Q: The target is Plethodontid modulating factor, from Plethodontinae: MRSTALLIVLVALFSTGEALRCYELDGTIVECEPGNDDICMYFNDGAEEFRRCGMRGECEDIDAIMKTDSTTFQCCSDDLCNA

The starting antibody Fv, numbered sequentially along each chain, is: VH: QVQLPESGPRLVKPSETLSLTCSVSGEPVNIIGYAWTWIRQHPGKGLEWIGNIYHNGKTKYSPSLKTRLTISIDTSKNQFYLRLNSATAADTAVYYCARIKYEFGFSSFNFIAKMVWGQGTTVTVSS VL: DIVMTQSPLSLPVTPGEPASISCRSSQSLLYSGGDTQLDWYLQKPGQSPQLLIYLVSDRDSGVPDRFSGSGSGTYFTLKISRVEAEDVGVYYCMQSVELPYTFGQGTKVEIK

The two are predicted to dock like this:
Amino acid sequence: MRSTALLIVLVALFSTGEALRCYELDGTIVECEPGNDDICMYFNDGAEEFRRCGMRGECEDIDAIMKTDSTTFQCCSDDLCNA
Amino acid sequence: QVQLPESGPRLVKPSETLSLTCSVSGEPVNIIGYAWTWIRQHPGKGLEWIGNIYHNGKTKYSPSLKTRLTISIDTSKNQFYLRLNSATAADTAVYYCARIKYEFGFSSFNFIAKMVWGQGTTVTVSS
Amino acid sequence: DIVMTQSPLSLPVTPGEPASISCRSSQSLLYSGGDTQLDWYLQKPGQSPQLLIYLVSDRDSGVPDRFSGSGSGTYFTLKISRVEAEDVGVYYCMQSVELPYTFGQGTKVEIK
């Protein structure tokens, strides 16, 4: 269940400017560039594989350019969501 | 050696549909990692991206044109098409089809959008 | 939309002399993967545009080494170390960071 409404209220009450965190491929956790990178990504088509921070526009591009039935592609905006 | 000749009527009356065909040779239109694109060049002005169609049939359109615009693809004929409804004089331009080849780096997904352009065809919208 | 602004719009040159064209973007062209998505195209008279330089500074196959690109962020430069007669035409910068892809207004290079 997404608790988006509760999380939004809690974030507004307690903090501003916290960066989204994402996994890198080796399991390293990174903080994304605030105000620029607003999603986490995972991509694997058997030849190329990556995990990183990204921009929402990149998700739309990868979906159009590279996605096939055999592609694993995840684009998400929750903290550490690209596990 | 991809070739991308454009064809279609060179004169279109206002309110009618502007229709163009790009006949692709040298490469199949359904290659993953390519986009098939329309770009136009207005008289005395610069270049304007119109829209893309991809291997999976998905389209992306210029926001300024999207309500009038259809791009489609026929893999059996190895062609893709432009239809722009309700033409006006502002649609007078040289129309190019192009192939965008997307390439990526080893360690991250980097888009290098390399365009190869057709010869262009002039379309005049005039009453 | 990302606005691309070229300067100058007209560039008369003497053969053998250097030339420089600038391109400014309304926002950073750095893609999240670390590459800067700025390309240069040349439209010679009577021809369609042809790729000259990609990723700011990488020459396309067959492009002479007198052409060089540089820059980062929002400001970019194309240089021709010694202009030849075959270099005349309109030079366009283009961004491919986001749709719609956008072009500079063009810089017309011509022999004076």
């Amino acid at each position: 269940m997404r608790s988006t409404a509760l999380l939004i209220v809690l974030v507004a009450l307690f903090s501003t400017g916290e960066a989204l965190r994402c996994y890198e491929l080796d399991g390293t956790i990174v903080e994304c560039e605030p105000g620029n990178d607003d999603i986490c990504m995972y991509f694997n088509d058997g030849a190329e594989e990556f995990r990183r921070c990204g921009m929402r526009g990149e998700c739309e591009d990868i979906d159009a350019i590279m996605k096939t039935d055999s592609t694993t592609f995840q684009c998400c905006s929750d903290d550490l969501c690209n596990a | 050696q991809v070739q991308l000749p454009e064809s279609g009527p060179r004169l279109v009356k206002p309110s009618e549909t502007l229709s163009l065909t790009c006949s692709v040779s040298g490469e199949p239109v359904n290659i993953i990692g390519y986009a098939w694109t329309w770009i136009r060049q207005h008289p005395g002005k610069g270049l304007e991206w119109i829209g893309n169609i991809y291997h999976n049939g998905k389209t992306k359109y210029s926001p300024s044109l999207k309500t009038r615009l259809t791009i489609s693809i026929d893999t059996s004929k190895n062609q893709f098409y432009l239809r722009l409804n309700s033409a006006t004089a502002a649609d007078t331009a040289v129309y190019y089809c192009a192939r965008i080849k997307y390439e990526f780096g080893f360690s991250s997904f980097n888009f290098i959008a390399k365009m190869v352009w057709g010869q262009g065809t002039t379309v005049t919208v005039s009453s | 939309d990302i606005v691309m602004t070229q300067s100058p719009l007209s560039l008369p040159v003497t053969p053998g002399e250097p030339a420089s064209i600038s391109c400014r973007s309304s926002q950073s062209l750095l893609y999240s993967g670390g590459d800067t998505q700025l390309d240069w195209y040349l439209q010679k008279p009577g021809q369609s545009p042809q790729l000259l330089i990609y990723l700011v500074s990488d020459r396309d196959s067959g492009v002479p080494d007198r052409f060089s690109g540089s820059g980062s962020g929002t400001y970019f430069t194309l240089k021709i170390s010694r202009v030849e007669a075959e270099d005349v035409g309109v030079y366009y910068c283009m961004q491919s960071v986001e749709l719609p892809y956008t072009f500079g207004q063009g810089t017309k290079v011509e022999i004076k």

A: All structures and binding effects here are computed, not measured in a laboratory.

Q: The first variant combines heavy G33->Q and light L99->F. The glycine, in CDR-H1, hydrogen-bonds backbone to backbone with target I65, and the leucine grazes target D61. What happens?

A: The calculation disfavors it and cannot place the antibody reliably. A side chain may crowd that close backbone approach, though either replacement could be responsible.

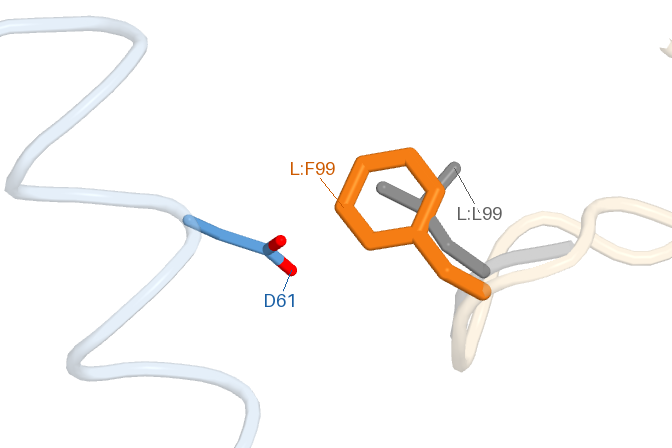
Light L99->F near target D61, overlaid on the reference pose, with old side chains gray, new ones orange and target residues blue. In every panel, a dashed line is a polar contact in that particular model; some don't hold up in repeat predictions, and the text doesn't count them.

Q: What about heavy N56->K with heavy S108->Y? The asparagine, in CDR-H2, bonds to the target's A64 backbone, while the serine, in CDR-H3, brushes target R52.

A: They are predicted to be harmless, without a gain. The lysine forms a salt bridge with target D69, perhaps offsetting the lost bond, and the tyrosine only brushes R52.

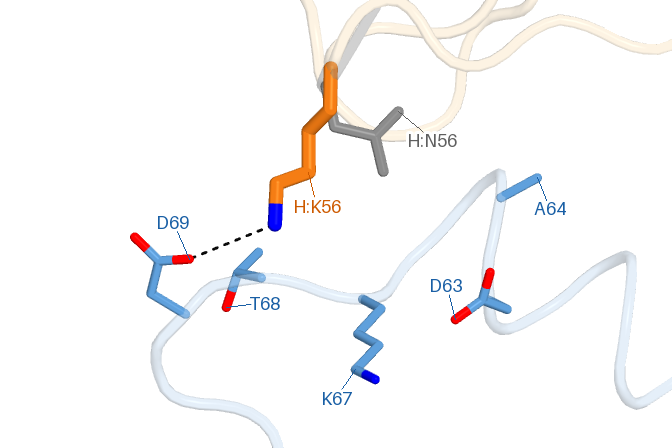
Heavy N56->K with target A64 and D69.

Q: Next come heavy G33->Y and H55->P, where both original residues bond to the backbone of target I65.

A: This pair is predicted to be harmful, and its binding position is uncertain. Tyrosine adds bulk and proline cannot donate a hydrogen bond, so both links to I65 may suffer.

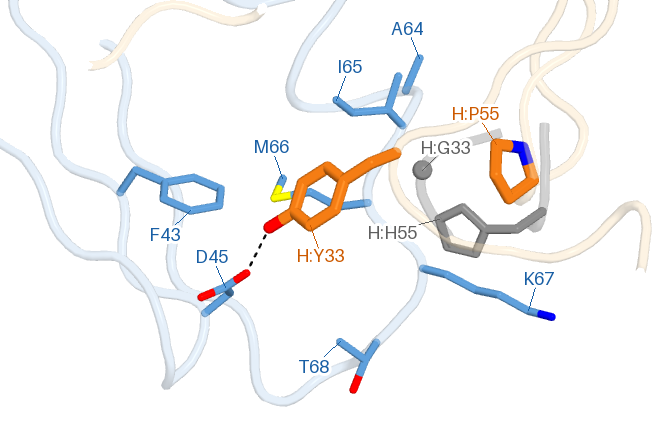
Heavy G33->Y and H55->P around target I65.

Q: And heavy G105->M with F109->I, both in CDR-H3? The glycine skims target E48. The phenylalanine rests against target F50 and I62, and its backbone bonds to target R52.

A: The calculation is indifferent. Methionine finds no lasting partner, while isoleucine lies against F50 and R52 and keeps the backbone bond. An aromatic ring seems dispensable here.

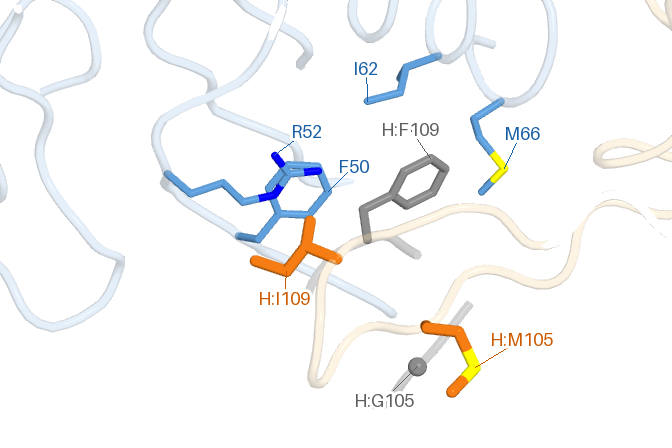
Heavy F109->I and G105->M with target F50, R52 and I62.

Q: Heavy K60 makes a salt bridge with target E60, and light G33 just reaches target R52 and E58. How do heavy K60->D and light G33->N fare?

A: They are predicted to be harmless. The aspartate loses the bridge and the asparagine only grazes R52, suggesting that this charge pair contributes little.

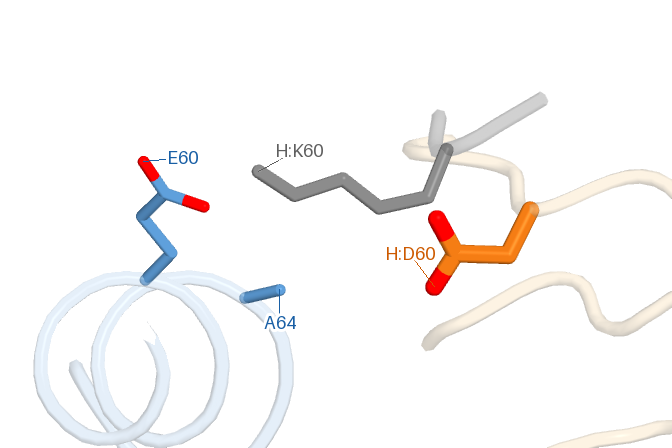
Heavy K60->D near target E60.

Q: Suppose heavy G33->L accompanies heavy N56->D, at the residues bonding to the backbones of target I65 and A64.

A: The variant is disfavored, with no dependable arrangement predicted. Every replacement of heavy G33 so far shares this result, hinting that there is no room for a large side chain, but each has a companion edit.

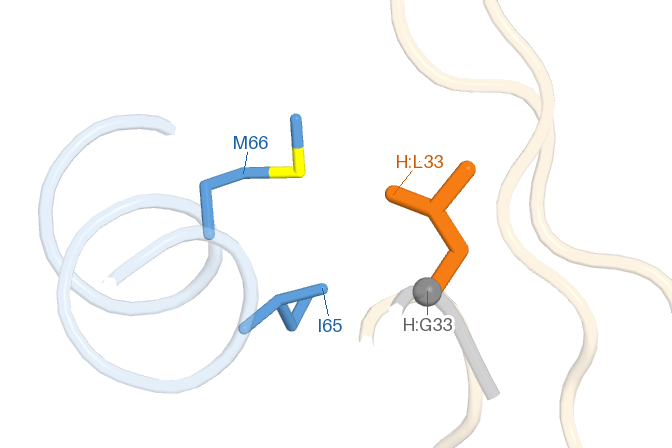
Heavy G33->L beside target I65 and M66.

Q: What of heavy N110->Q and F111->L in CDR-H3? The asparagine has no stable contact, and the phenylalanine lies against D61, I62 and I65 on the target's helix.

A: The calculation strongly favors this variant, which becomes the reference. Leucine keeps those contacts and adds target M66, while glutamine brushes target R52 and E58. Heavy F104 now also reaches target F43, F50 and I62, although light Y31 and S32 release target E58. The smaller leucine may let the loop settle into the hydrophobic surface, but the two replacements share the credit.

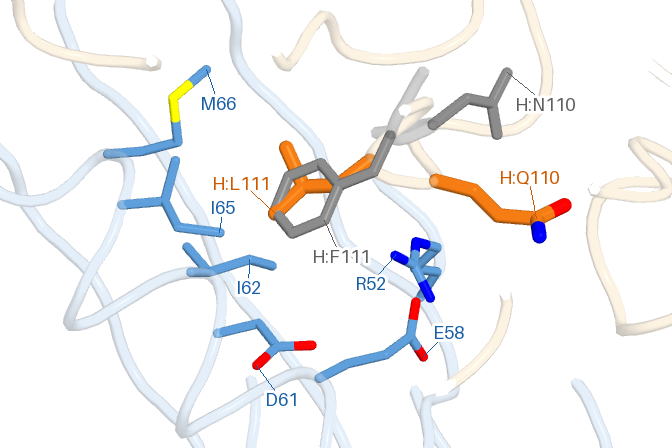
Heavy F111->L and N110->Q with target R52, E58, I62 and M66.

Q: From there, what do heavy I32->A and light D35->N do? The isoleucine touches target M66 and T68, and the aspartate has no regular partner.

A: They are predicted to be harmless, so the reference stands. Alanine keeps M66, and asparagine stays unengaged. Light Y31 regains target E58, while heavy K60 loses its bridge and heavy L111 loses target I65. The T68 contact appears expendable.

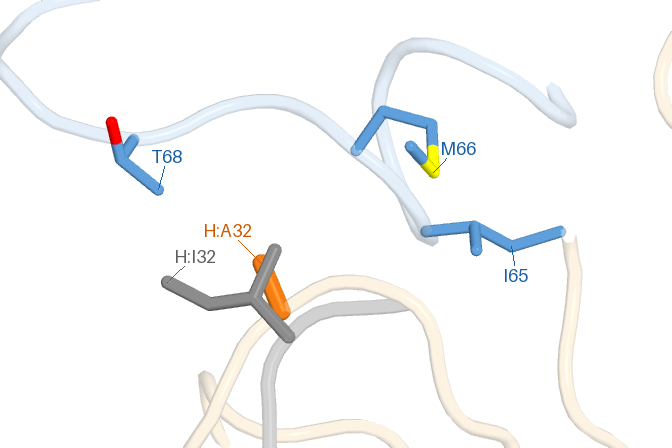
Heavy I32->A with target M66 and T68.

Q: Now heavy N56->K comes with light G33->K. The asparagine bonds to target A64, and this glycine makes no persistent contact.

A: The calculation has no real preference. Heavy K56 skims target K67 and T68, and light K33 finds no partner. Heavy K58 loses its salt bridge to target D63, possibly balanced by light Y31 bonding to target E58.

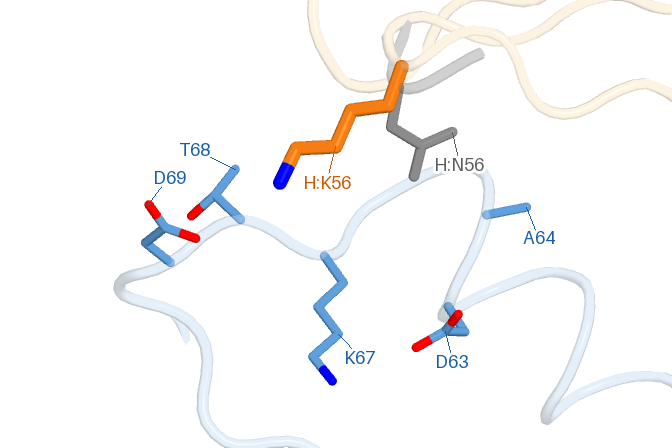
Heavy N56->K with target A64, K67 and T68.

Q: What if light G33->K, at that same free position, joins heavy S108->Y, where serine grazes target R52?

A: The predicted effect is neutral. Tyrosine leans on R52 and bonds to it through the backbone, and lysine brushes target E24 and V30. Light Y31 bonds to target E58, while heavy L111 loses target I65. The added contacts apparently bring no net benefit.

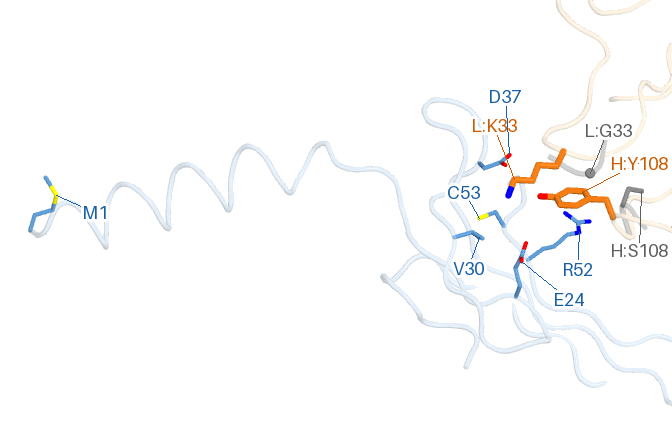
Heavy S108->Y and light G33->K with target R52, E24 and V30.

Q: Another variant pairs heavy N56->K with heavy G105->N. The asparagine bonds to target A64, and the glycine now lacks a steady partner.

A: It is predicted to be very harmful, and no trustworthy complex emerges. Since N56->K is tolerated in other pairs, suspicion falls on G105->N, which might disturb the loop beside heavy F104. Yet methionine is tolerated there in the starting design, so the cause remains unclear.

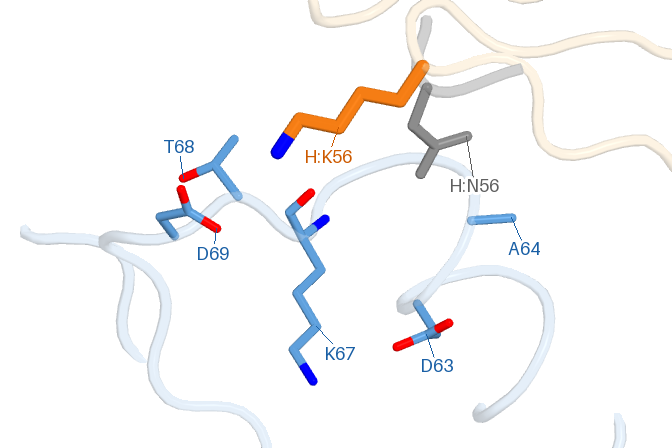
Heavy N56->K near target A64 and D69, overlaid on the reference pose.

Q: How about heavy K60->N and light V97->W? The lysine pairs with target E60, and the valine, in CDR-L3, lightly touches target M55.

A: The calculation disfavors them. Asparagine loses the bridge, while tryptophan presses against target N36 and M55. Heavy K58 also loses target D63, and heavy L111 loses target D61 and I65. With the K60 bridge dispensable earlier, the bulky ring may be levering the heavy chain off the helix.

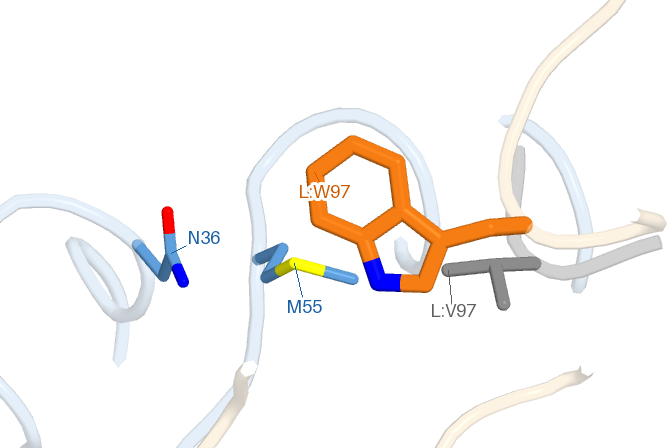
Light V97->W with target N36 and M55.

Q: Consider heavy I32->A with light S32->G. The isoleucine touches target M66 and T68, and the serine, in CDR-L1, grazes target D37 and C53.

A: This is predicted to be helpful and becomes the reference. Alanine keeps M66, glycine skims target G35, N36 and M55, and heavy L111 loses target I65. The earlier variant with I32->A is neutral, so glycine's flexibility may matter, though the contacts alone do not explain the gain.

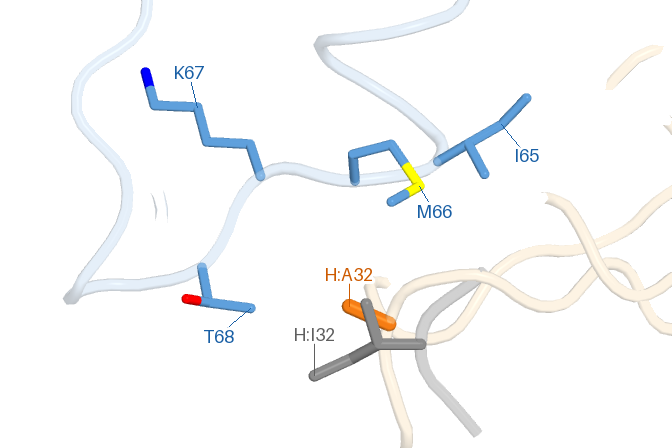
Heavy I32->A with target M66 and T68.

Q: Heavy K58 bridges to target D63 and touches target A64, while heavy L111 meets target D61, I62 and M66. What follows from heavy K58->P and L111->F?

A: The calculation strongly disfavors the pair. Phenylalanine adds target I65, and heavy H55 bonds to that residue's backbone, but proline contacts nothing consistently and heavy N56 loses its bond to A64. Proline may distort CDR-H2, and the ring may undo leucine's fit.

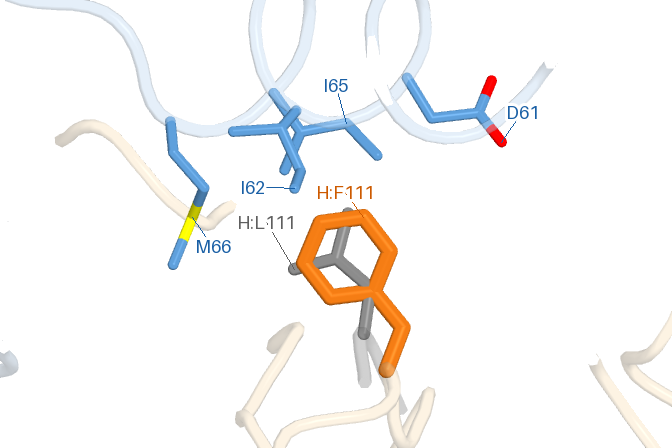
Heavy L111->F with target D61, I62, I65 and M66.

Q: And heavy K58->G with L111->Y, starting from those same contacts?

A: Great harm is predicted. The antibody shifts, and neither new residue holds the target. Heavy N56 and F109 lose their bonds to target A64 and R52, and heavy F104 leaves target I62. Tyrosine may be too large and polar for this spot, while glycine removes a grip on the helix.

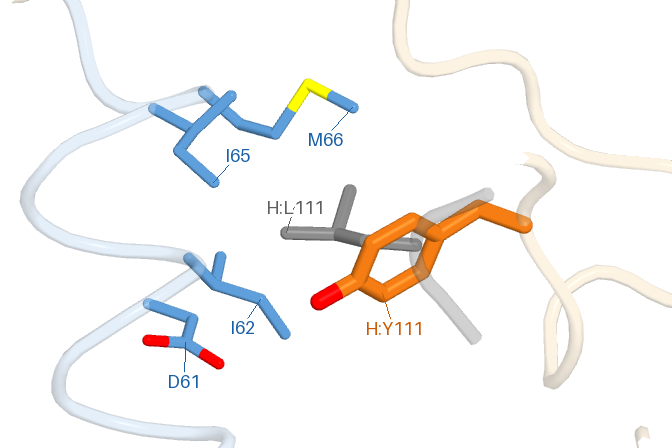
Heavy L111->Y with target D61, I62, I65 and M66.

Q: What about heavy A32->W and F109->Y? The alanine touches target M66, and the phenylalanine meets target F50 and bonds through its backbone to target R52.

A: They are strongly disfavored by the calculation. Tyrosine keeps those contacts, and tryptophan reaches target M66, T68 and the K67 backbone. However, the antibody moves, gaining light-chain contacts but breaking the bonds from heavy G33 to target I65 and heavy H55 to K67. Tryptophan's bulk plausibly displaces these anchors, though tyrosine may contribute.

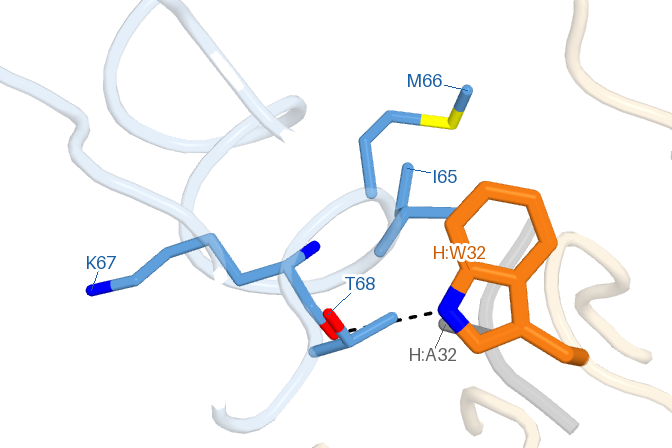
Heavy A32->W with target M66, K67 and T68.

Q: Take heavy F109->Y with L111->F, replacing the residues against target F50 and R52, and against target D61, I62 and M66.

A: The pair is predicted to be very harmful. Both keep their contacts and phenylalanine adds target I65, while light Y31 loses target M55. That hardly explains so large a drop, but extra bulk or a partly buried hydroxyl could strain the fit.

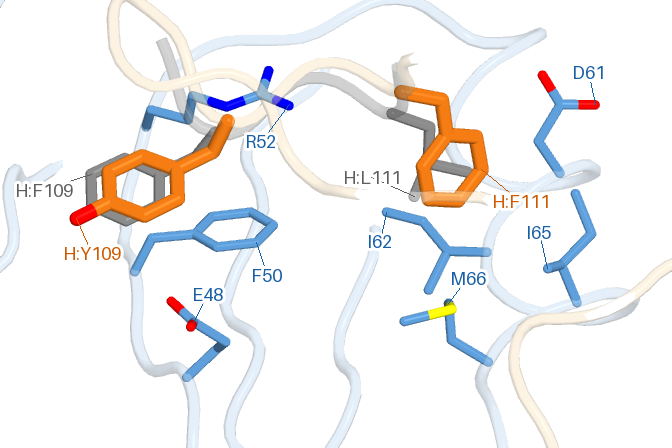
Heavy F109->Y and L111->F with target F50, R52, I62 and M66.

Q: Which design is best overall?

A: The last reference, carrying heavy I32->A, N110->Q and F111->L plus light S32->G, is strongly favored over the start, with a confidently predicted interface: VH: QVQLPESGPRLVKPSETLSLTCSVSGEPVNIAGYAWTWIRQHPGKGLEWIGNIYHNGKTKYSPSLKTRLTISIDTSKNQFYLRLNSATAADTAVYYCARIKYEFGFSSFQLIAKMVWGQGTTVTVSS VL: DIVMTQSPLSLPVTPGEPASISCRSSQSLLYGGGDTQLDWYLQKPGQSPQLLIYLVSDRDSGVPDRFSGSGSGTYFTLKISRVEAEDVGVYYCMQSVELPYTFGQGTKVEIK

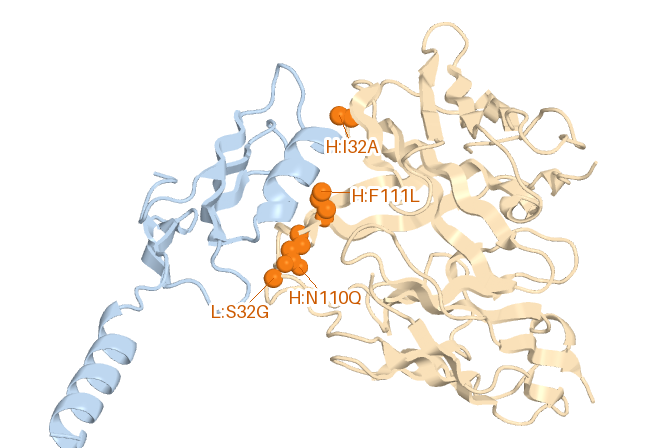
The final complex, target pale blue and binder pale orange, with changed side chains as orange spheres.

Q: What does this target want from a binder?

A: The predictions favor hydrophobic side chains from CDR-H3: heavy F104 across target F43, F50, I62 and M66, phenylalanine at heavy 109 against F50, and leucine at heavy 111 against the helix. Heavy Y54 and Y102 cover target I65.

They also favor keeping the hydrogen bonds to the target's backbone: heavy G33 to I65, N56 to A64 and H55 to K67, alongside the backbone links from heavy S108 and F109 to target R52. Heavy K58 and K60 complement target D63 and E60, though either bridge can be lost without predicted cost. Small residues suit position 32 on both chains.

The calculation disfavors variants with larger residues at heavy 33, proline in CDR-H2, aromatics at heavy 111, tyrosine at heavy 109, asparagine at heavy 105, or tryptophan at heavy 32 or light 97. All come from paired replacements, so individual blame is uncertain, but close fit appears to matter more than added contacts.